# Reading an antibody interface, mutation by mutation

The target is a DNA-binding GntR family transcriptional regulator from Micromonosporaceae, possibly just one domain of it.

Target sequence: MSPYSSIYERIADEMAARIASGEFAPGAKLPTRAELCAEYEVSDFVADRVFLTLKLRGLTETVPGRGVYVKKV

Starting antibody Fv, numbered sequentially along each chain: VH: QVQLVQSGAEVKKPGASVKVSCKASGYTFTSYLINWMRQAPGQGLEWMGWINPKDGRITYADKFQGRVTFTLDTSISTAYMELSRLRSDDTAVYYCARGSPGAASGIFGYWGQGTLVTVSS VL: DVVMTQSPLSLPVTLGQPASISCRSSQSLQLLPGLNFLHWYLQKPGQSPQLLIYLNSYRFSGVPDRFSGSGSGTDFTLKISRVEAEDVGVYYCMQSLQSPFTFGQGTKLEIK

In silico complex, binder last:
């Protein structure tokens, strides 16, 4: 499982842990694409895949023009 | 290099309070939670809670609610844990820890060296 | 609270041989398929704990590839493919799905 996971799935797993711990509270705005790229040292393409993965897992929602947010409880 | 340096060992009497410091370096202090754990001599690890230096939010483990206080001094990148009304069974090594880059909470990639607090009558 | 139970509590091993440590949780640690909030730490004698495996799937930076995690849900295993002298210490599993975060009681690995 781990040896075959893509880099964006690993980062999404790590972001899920940050949400679960309460670092990002329900309704809080997640780091921007630029911030995620800088923090994890990845391309815009990878960061976009991370956000898509979190959304498809039901952990976040995207507010057009505003950003990506942790789903409210 | 990420480093957490804790204050030195303390000897306290029952009923007193202790305040342990944790000075962080090598990273942006406000970007990561600081967790506190303790370990009684010869025993396992126990999580005490976390503080978020970005906004000051805190979670205390229920067991310590009412006796533990987490505070910060962001100007010197330092977190503090204060435990009041000390008992002999509070004798332990106290640790601060930070998450790894990109995996901040519950995943303690960087630990302080520990602070022994001895509570004796 | 989620109770974490390790076995064995004491694990004497011959150098170069494999070792396995079991960790069982009282509740599922699986948030999603393949995503388990279970971590492994090693505390060498006289040292602070150090992270080995996180989310049961990822080795932390600098951890040798002879360490791996397996299992899911409530049953997890830390495997060491070939034990070395530097692997001596107490191994802890820990869950971070639910507050309070809780540790197993520890498994002391010794060279016999």
């Amino acid at each position: 499982m781990s040896p075959y996971s893509s880099i964006y799935e690993r980062i999404a797993d790590e972001m899920a842990a940050r949400i679960a711990s309460g670092e990002f509270a329900p309704g809080a705005k997640l780091p921007t694409r630029a911030e995620l790229c800088a923090e994890y040292e990845v391309s815009d393409f990878v960061a976009d895949r991370v956000f898509l993965t979190l959304k498809l897992r039901g952990l976040t929602e995207t507010v057009p023009g505003r950003g990506v947010y942790v789903k409210k409880v | 290099q990420v480093q957490l340096v804790q204050s030195g060992a303390e000897v306290k009497k029952p009923g007193a309070s202790v305040k342990v410091s944790c000075k962080a370096s090598g990273y942006t202090f406000t970007s990561y939670l600081i967790n506190w754990m303790r370990q009684a001599p010869g025993q396992g690890l126990e999580w005490m809670g976390w503080i978020n230096p970005k906004d000051g939010r805190i979670t205390y483990a229920d067991k310590f609610q009412g006796r533990v206080t987490f505070t910060l001094d962001t100007s010197i990148s330092t977190a503090y844990m204060e435990l009041s009304r000390l008992r002999s069974d509070d004798t332990a090594v106290y640790y601060c820890a930070r998450g790894s880059p990109g995996a901040a909470s519950g995943i303690f990639g960087y630990w302080g060296q520990g602070t022994l607090v001895t509570v004796s009558s | 609270d989620v109770v974490m139970t390790q076995s064995p509590l004491s694990l004497p091993v011959t150098l170069g041989q494999p070792a396995s440590i079991s960790c069982r949780s009282s509740q599922s640690l699986q948030l999603l398929p393949g995503l388990n909030f279970l971590h492994w730490y090693l505390q060498k004698p006289g040292q602070s704990p150090q992270l080995l495996i996180y989310l049961n799937s990822y080795r932390f930076s600098g951890v040798p590839d002879r360490f791996s995690g397996s299992g899911s849900g409530t049953d997890f295993t830390l495997k060491i493919s070939r034990v070395e002298a530097e692997d001596v210490g107490v191994y802890y599993c820990m869950q971070s799905l639910q507050s309070p975060f809780t540790f197993g009681q520890g498994t002391k690995l010794e060279i016999k």

However plausible they look, all structures and binding effects here are computed, and none is measured.

## 1. Heavy-chain Ala103Pro and Ala104Tyr

Our first parent is the starting antibody. Both CDR-H3 alanines graze target Arg18, with Ala103 also brushing target Tyr40 and Ala104 target Glu23. What is your call on Ala103Pro with Ala104Tyr: keep, cut, or indifferent?

Prediction: Cut; binding worsens sharply. No reliable pose emerges. Proline may restrict the loop, or tyrosine may crowd it.

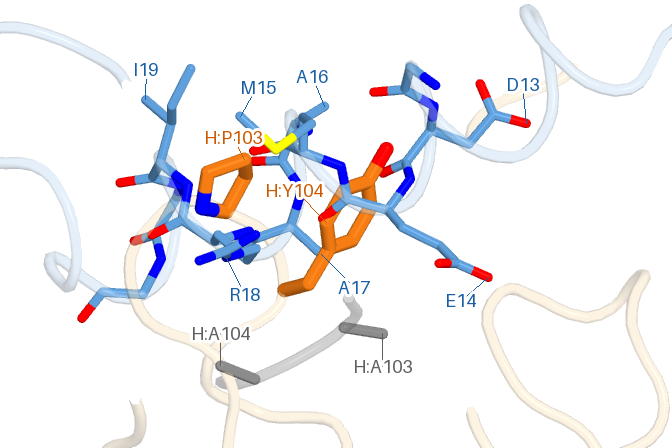
Heavy-chain Ala103Pro and Ala104Tyr on the parent's pose beside target Ala12 through Ser21, with old side chains gray, new ones orange and target residues blue. Only one of the repeated predictions is pictured each time, with dashes for its possible hydrogen bonds; some don't hold up in repeat predictions, and the text doesn't count them.

## 2. Light-chain Tyr58Lys

In CDR-L2, Tyr58 lies against target Arg10 and Asp13 and hydrogen-bonds to the aspartate. Which tag fits Tyr58Lys: better, worse, or tie?

Prediction: Worse, by a wide margin. The model cannot place this variant securely. Lysine could pair with the aspartate, but it probably loses the ring's packing and may repel the arginine.

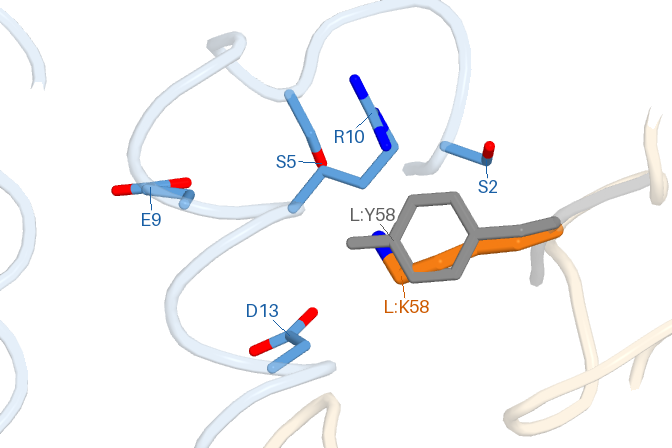
Light-chain Tyr58Lys on the parent's pose, near target Arg10 and Asp13.

## 3. Light-chain Leu35Ile

Leu35 in CDR-L1 rests on target Asp13. Is Leu35Ile favourable or unfavourable for binding?

Prediction: Unfavourable. The new contacts are uncertain. Isoleucine matches leucine in size but branches nearer the backbone, which may fit the target helix less well.

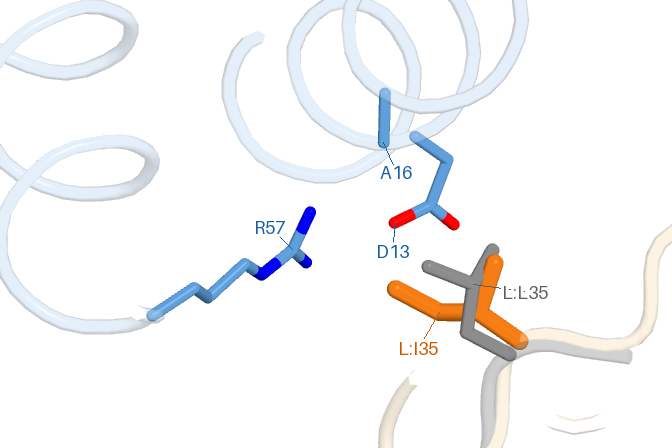
Light-chain Leu35Ile with target Asp13, Ala16 and Arg57.

## 4. Light-chain Tyr58Val

The parent still has Tyr58 spanning target Arg10 and Asp13. How would Tyr58Val change engagement with the target?

Prediction: It weakens engagement greatly, leaving no dependable pose. Since a charged and a small nonpolar replacement both fare badly, the position probably needs tyrosine's ring, its hydrogen bond, or both.

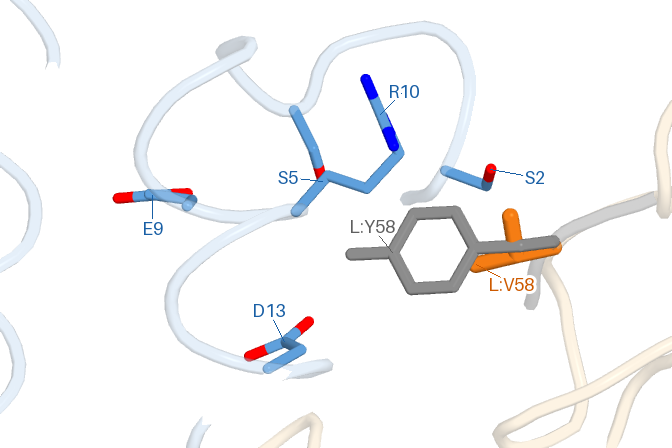
Light-chain Tyr58Val on the parent's pose, near target Arg10 and Asp13.

## 5. Light-chain Leu32Gly and Leu55Ile

Leu32 in CDR-L1 leans on target Arg57, and Leu55 in CDR-L2 on target Asp13. Where does Leu32Gly with Leu55Ile belong: stronger binder, weaker binder, or no change?

Prediction: A much weaker binder, of uncertain placement. Glycine removes one packing side chain and isoleucine reshapes another, so either could be responsible.

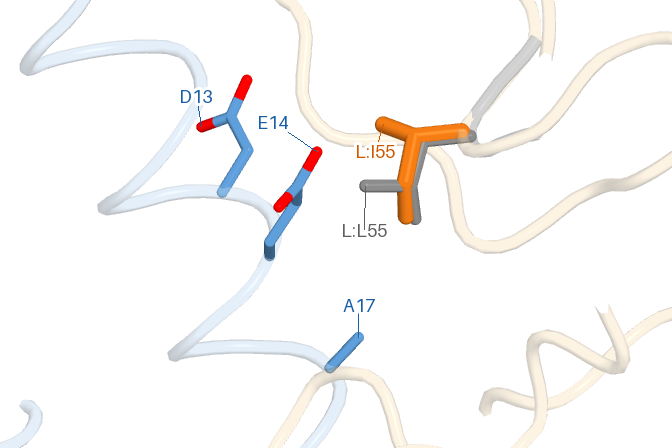
Light-chain Leu55Ile on the parent's pose, near target Asp13, Glu14 and Ala17.

## 6. Heavy-chain Leu33Tyr

Leu33 in CDR-H1 sits against Glu23 in a target loop. Would you keep Leu33Tyr, cut it, or stay indifferent?

Prediction: Cut; binding worsens. The larger ring may not fit beside that loop, though there is no trustworthy pose to check.

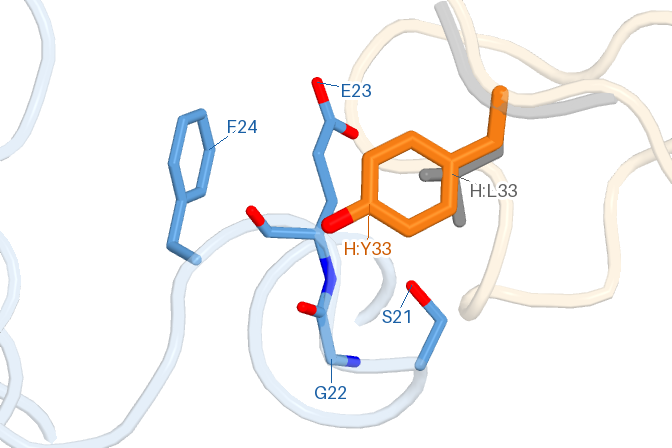
Heavy-chain Leu33Tyr on the parent's pose, near target Ser21 through Phe24.

## 7. Light-chain Tyr54Phe

Framework residue Tyr54 presses against target Glu14 and hydrogen-bonds to it. Is the Tyr54Phe variant better, worse, or a tie?

Prediction: Far worse, with the complex left unsettled. Phenylalanine lacks only the hydroxyl, which suggests that the hydrogen bond is an important anchor.

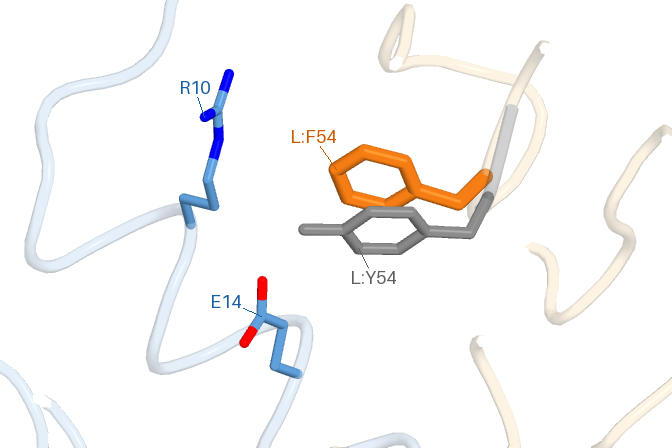
Light-chain Tyr54Phe with target Arg10 and Glu14.

## 8. Light-chain Gln30Ala and Ser99Gln

Neither Gln30 in CDR-L1 nor Ser99 in CDR-L3 touches the target consistently. Is Gln30Ala with Ser99Gln favourable or unfavourable?

Prediction: Neither; it looks neutral, and the parent stays. Gln99 forms a hydrogen bond to the backbone of target Ser21. That bond may only repay the cost of ordering a flexible side chain and stripping away its water, or Gln30Ala may offset it.

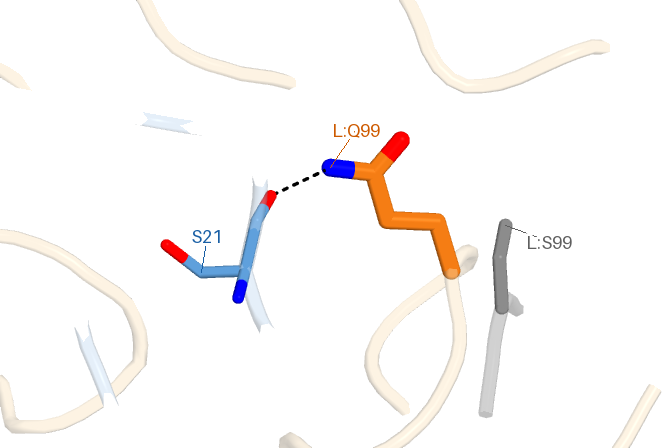
Light-chain Ser99Gln with target Ser21.

## 9. Heavy-chain Ala104Asp and light-chain Ser99Arg

Heavy-chain Ala104 skims target Arg18 and Glu23, while light-chain Ser99 has no lasting contact. What would Ala104Asp with Ser99Arg do to engagement?

Prediction: The pair weakens it severely, and no clear pose results. Aspartate might repel target Glu23, or arginine might be too bulky for its site.

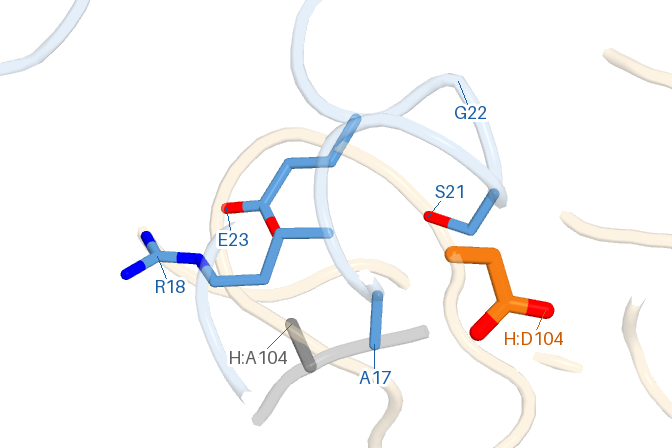
Heavy-chain Ala104Asp on the parent's pose, near target Arg18 and Glu23.

## 10. Heavy-chain Trp50Gln and Ile107Tyr

Trp50 in CDR-H2 covers target Gly22 and hydrogen-bonds to the backbone of target Ser21. Ile107 in CDR-H3 just reaches target Ala17. Which bin takes Trp50Gln with Ile107Tyr: stronger, weaker, or no change?

Prediction: Much weaker, with uncertain contacts. Glycine leaves the target backbone open to a flat ring, so losing tryptophan is a plausible cause, although the added tyrosine may also interfere.

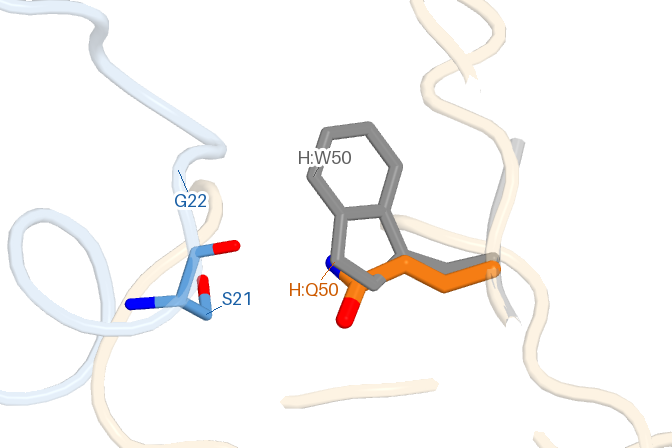
Heavy-chain Trp50Gln on the parent's pose, near target Ser21 and Gly22.

## 11. Heavy-chain Ala104His and light-chain Leu31Ile

Heavy-chain Ala104 lightly touches target Arg18 and Glu23, and light-chain Leu31 in CDR-L1 grazes target Leu59. Your call on Ala104His with Leu31Ile: keep, cut, or indifferent?

Prediction: Cut; binding worsens, and the pose is doubtful. Three variants enlarging heavy-chain Ala104 now fall behind, hinting at limited room, but each carries a second mutation.

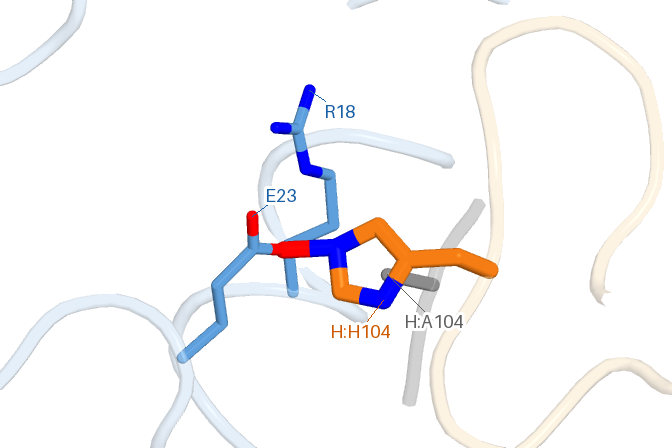
Heavy-chain Ala104His with target Arg18 and Glu23.

## 12. Light-chain Leu32Glu and Phe37Leu

In CDR-L1, Leu32 meets target Arg57, while Phe37 covers target Ala16, Ala17 and Ala20. How would you tag Leu32Glu with Phe37Leu: better, worse, or tie?

Prediction: Worse. Glutamate could form a salt bridge with the arginine, but no reliable pose supports one. Lost nonpolar packing at either position could explain the decline.

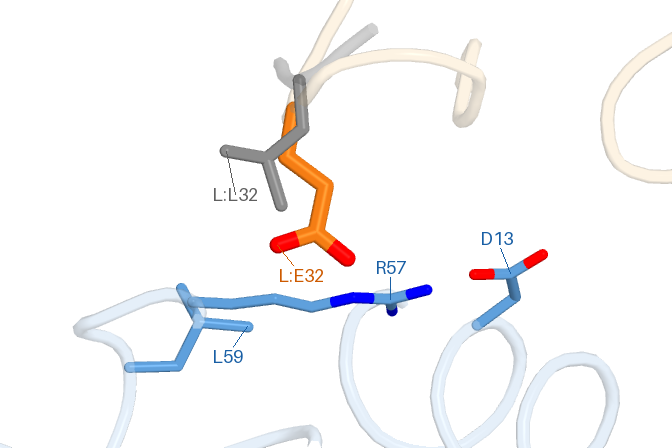
Light-chain Leu32Glu on the parent's pose, near target Asp13, Arg57 and Leu59.

## 13. Heavy-chain Trp50Ser and Ser105Gln

Trp50 and CDR-H3 Ser105 both hydrogen-bond to target Ser21, and the tryptophan also lies over target Gly22. Is Trp50Ser with Ser105Gln favourable or unfavourable?

Prediction: Strongly unfavourable, without a settled pose. Both variants lacking Trp50 fare very poorly, which points toward the tryptophan without isolating it.

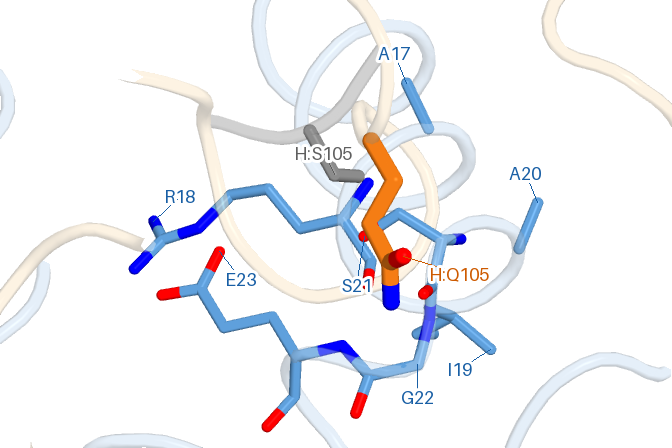
Heavy-chain Ser105Gln on the parent's pose, near target Ala17 through Glu23.

## 14. Heavy-chain Tyr32Lys

Tyr32 in CDR-H1 makes glancing contact with target Glu39. How would Tyr32Lys alter engagement?

Prediction: It strengthens engagement, and this variant becomes the parent. Lys32 still only grazes the glutamate, and heavy-chain Ser105 loses its hydrogen bond to target Ser21, so the contacts do not explain the gain. Attraction between opposite charges, which needs no tight packing, may account for it.

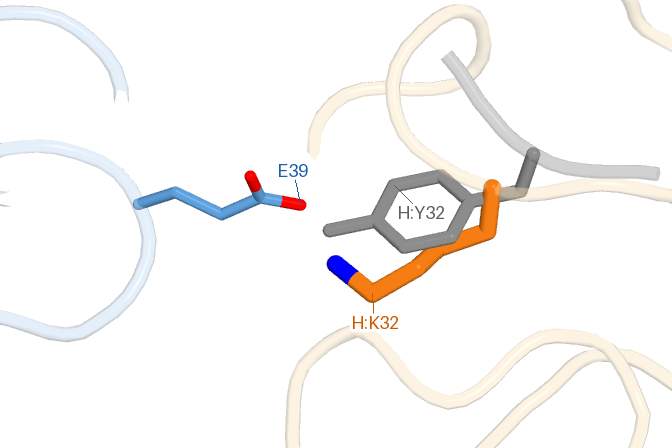
Heavy-chain Tyr32Lys with target Glu39.

## 15. Heavy-chain Ala103Gly and light-chain Phe37Ile

Heavy-chain Ala103 now brushes target Glu14, Arg18, Glu23 and Tyr40. Light-chain Phe37 covers target Ala16, Ala17 and Ala20. Does Ala103Gly with Phe37Ile give a stronger binder, a weaker binder, or no change?

Prediction: A stronger binder, and both mutations join the parent. Gly103 skims target Arg18, Glu23 and Glu39. Ile37 retains only target Ala17, while light-chain Leu31 takes over the other two alanines and heavy-chain Ser105 regains its bond to target Ser21. The smaller side chains may let the loops settle more closely, though neither mutation can be credited alone.

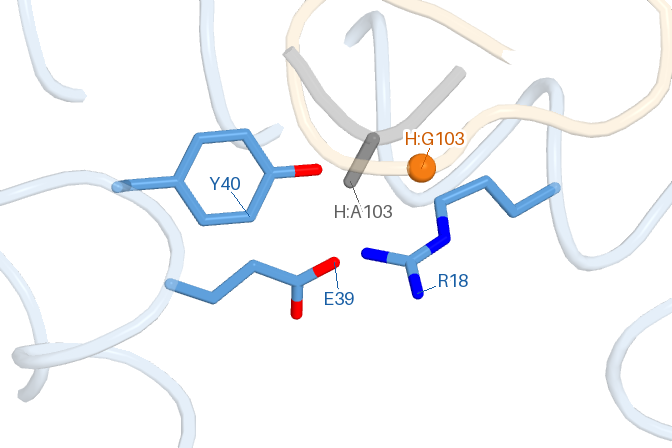
Heavy-chain Ala103Gly with target Arg18, Glu39 and Tyr40.

## 16. Light-chain Leu32Val

Leu32 still rests against target Arg57. What do you say to Leu32Val: keep, cut, or indifferent?

Prediction: Keep; binding improves, making this the parent. Val32 contacts both target Arg57 and Leu59, although light-chain Leu55 gives up a contact with target Glu14. The compact, branched side chain probably fits this patch more snugly while remaining nonpolar.

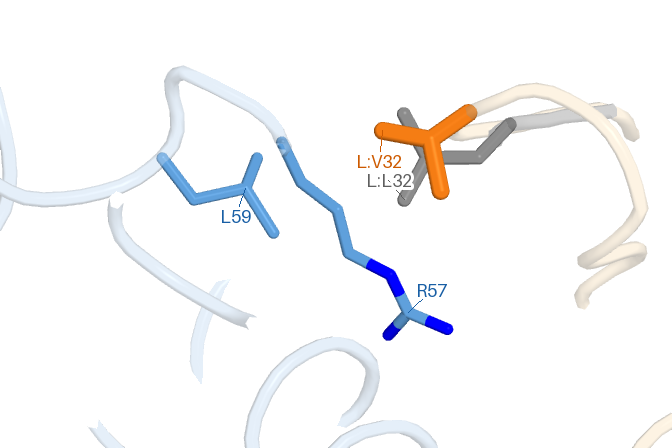
Light-chain Leu32Val with target Arg57 and Leu59.

## 17. Heavy-chain Gly106Tyr and light-chain Val32Leu

Heavy-chain Gly106 in CDR-H3 scarcely reaches target Ser21, and light-chain Val32 sits against target Arg57 and Leu59. Is Gly106Tyr with Val32Leu better, worse, or a tie?

Prediction: Far worse, so the parent stands. Tyr106 lies against target Glu14, Ala17 and Arg18. Light-chain Leu55 recovers target Glu14, but light-chain Leu32 loses target Leu59. Undoing the valine likely explains part of the drop, and tyrosine may strain CDR-H3 despite its added contacts.

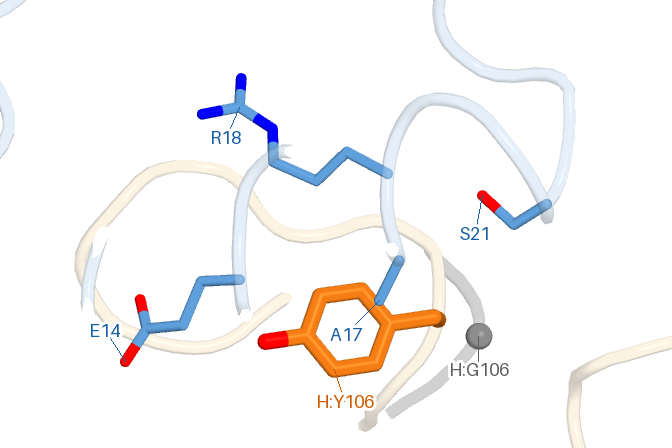
Heavy-chain Gly106Tyr with target Glu14, Ala17, Arg18 and Ser21.

## 18. Heavy-chain Gly102Phe and Gly103His

In CDR-H3, the Gly102 backbone hydrogen-bonds to target Glu14 and Arg18, while Gly103 grazes target Arg18 and Glu23. Is Gly102Phe with Gly103His favourable or unfavourable?

Prediction: Unfavourable, and neither is kept. Phe102 meets target Tyr40. His103 contacts target Arg18, Glu39 and Tyr40, hydrogen-bonding to the Glu39 backbone, and heavy-chain Ser105 adds packing and a hydrogen bond with target Glu23. However, the backbone bonds from position 102 disappear, and they may be worth more than everything gained.

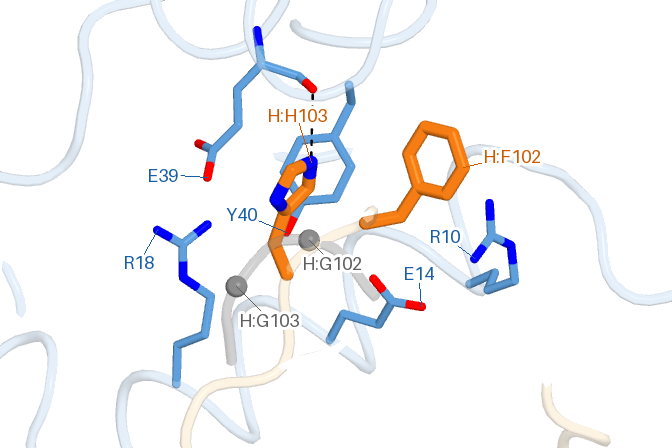
Heavy-chain Gly102Phe and Gly103His with target Glu14, Arg18, Glu39 and Tyr40.

## What does this target want from a binder?

Variant 16 is the best overall, with predicted binding far better than the starting antibody's. It carries heavy-chain Tyr32Lys and Ala103Gly with light-chain Leu32Val and Phe37Ile.

Final sequence: VH: QVQLVQSGAEVKKPGASVKVSCKASGYTFTSKLINWMRQAPGQGLEWMGWINPKDGRITYADKFQGRVTFTLDTSISTAYMELSRLRSDDTAVYYCARGSPGGASGIFGYWGQGTLVTVSS VL: DVVMTQSPLSLPVTLGQPASISCRSSQSLQLVPGLNILHWYLQKPGQSPQLLIYLNSYRFSGVPDRFSGSGSGTDFTLKISRVEAEDVGVYYCMQSLQSPFTFGQGTKLEIK

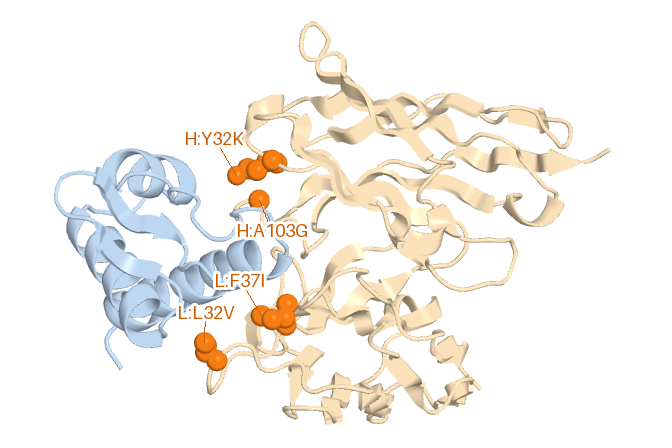
The whole final complex, with the target pale blue, the binder pale orange and side chains that differ from the start as orange spheres.

In this confidently modelled interface, the light chain holds the target helix running through Arg10 to Ser21. The predictions favour light-chain Tyr58 against target Arg10 and Asp13, and light-chain Tyr54 with its hydroxyl at target Glu14. Around them, they favour well-fitted aliphatic side chains: light-chain Leu35 and Leu55 at target Asp13, light-chain Leu31 and Ile37 over the helix's alanines, and light-chain Val32 at target Arg57 and Leu59.

Heavy-chain Leu33, Trp50 and Arg57 grip target Ser21 through Glu23, helped at Ser21 by heavy-chain Ser105 and light-chain Phe101. The predictions also favour a positive charge at heavy-chain position 32, where lysine forms a salt bridge with target Glu39 in the final model. Small residues appear to suit heavy-chain positions 102 through 106, probably by letting the backbone approach target Glu14 and Arg18, though that evidence comes from paired mutations.

The predictions argue against adding bulk to that loop or to heavy-chain position 33, replacing the hydrogen-bonding aromatics, and assuming that extra contacts alone mean tighter binding.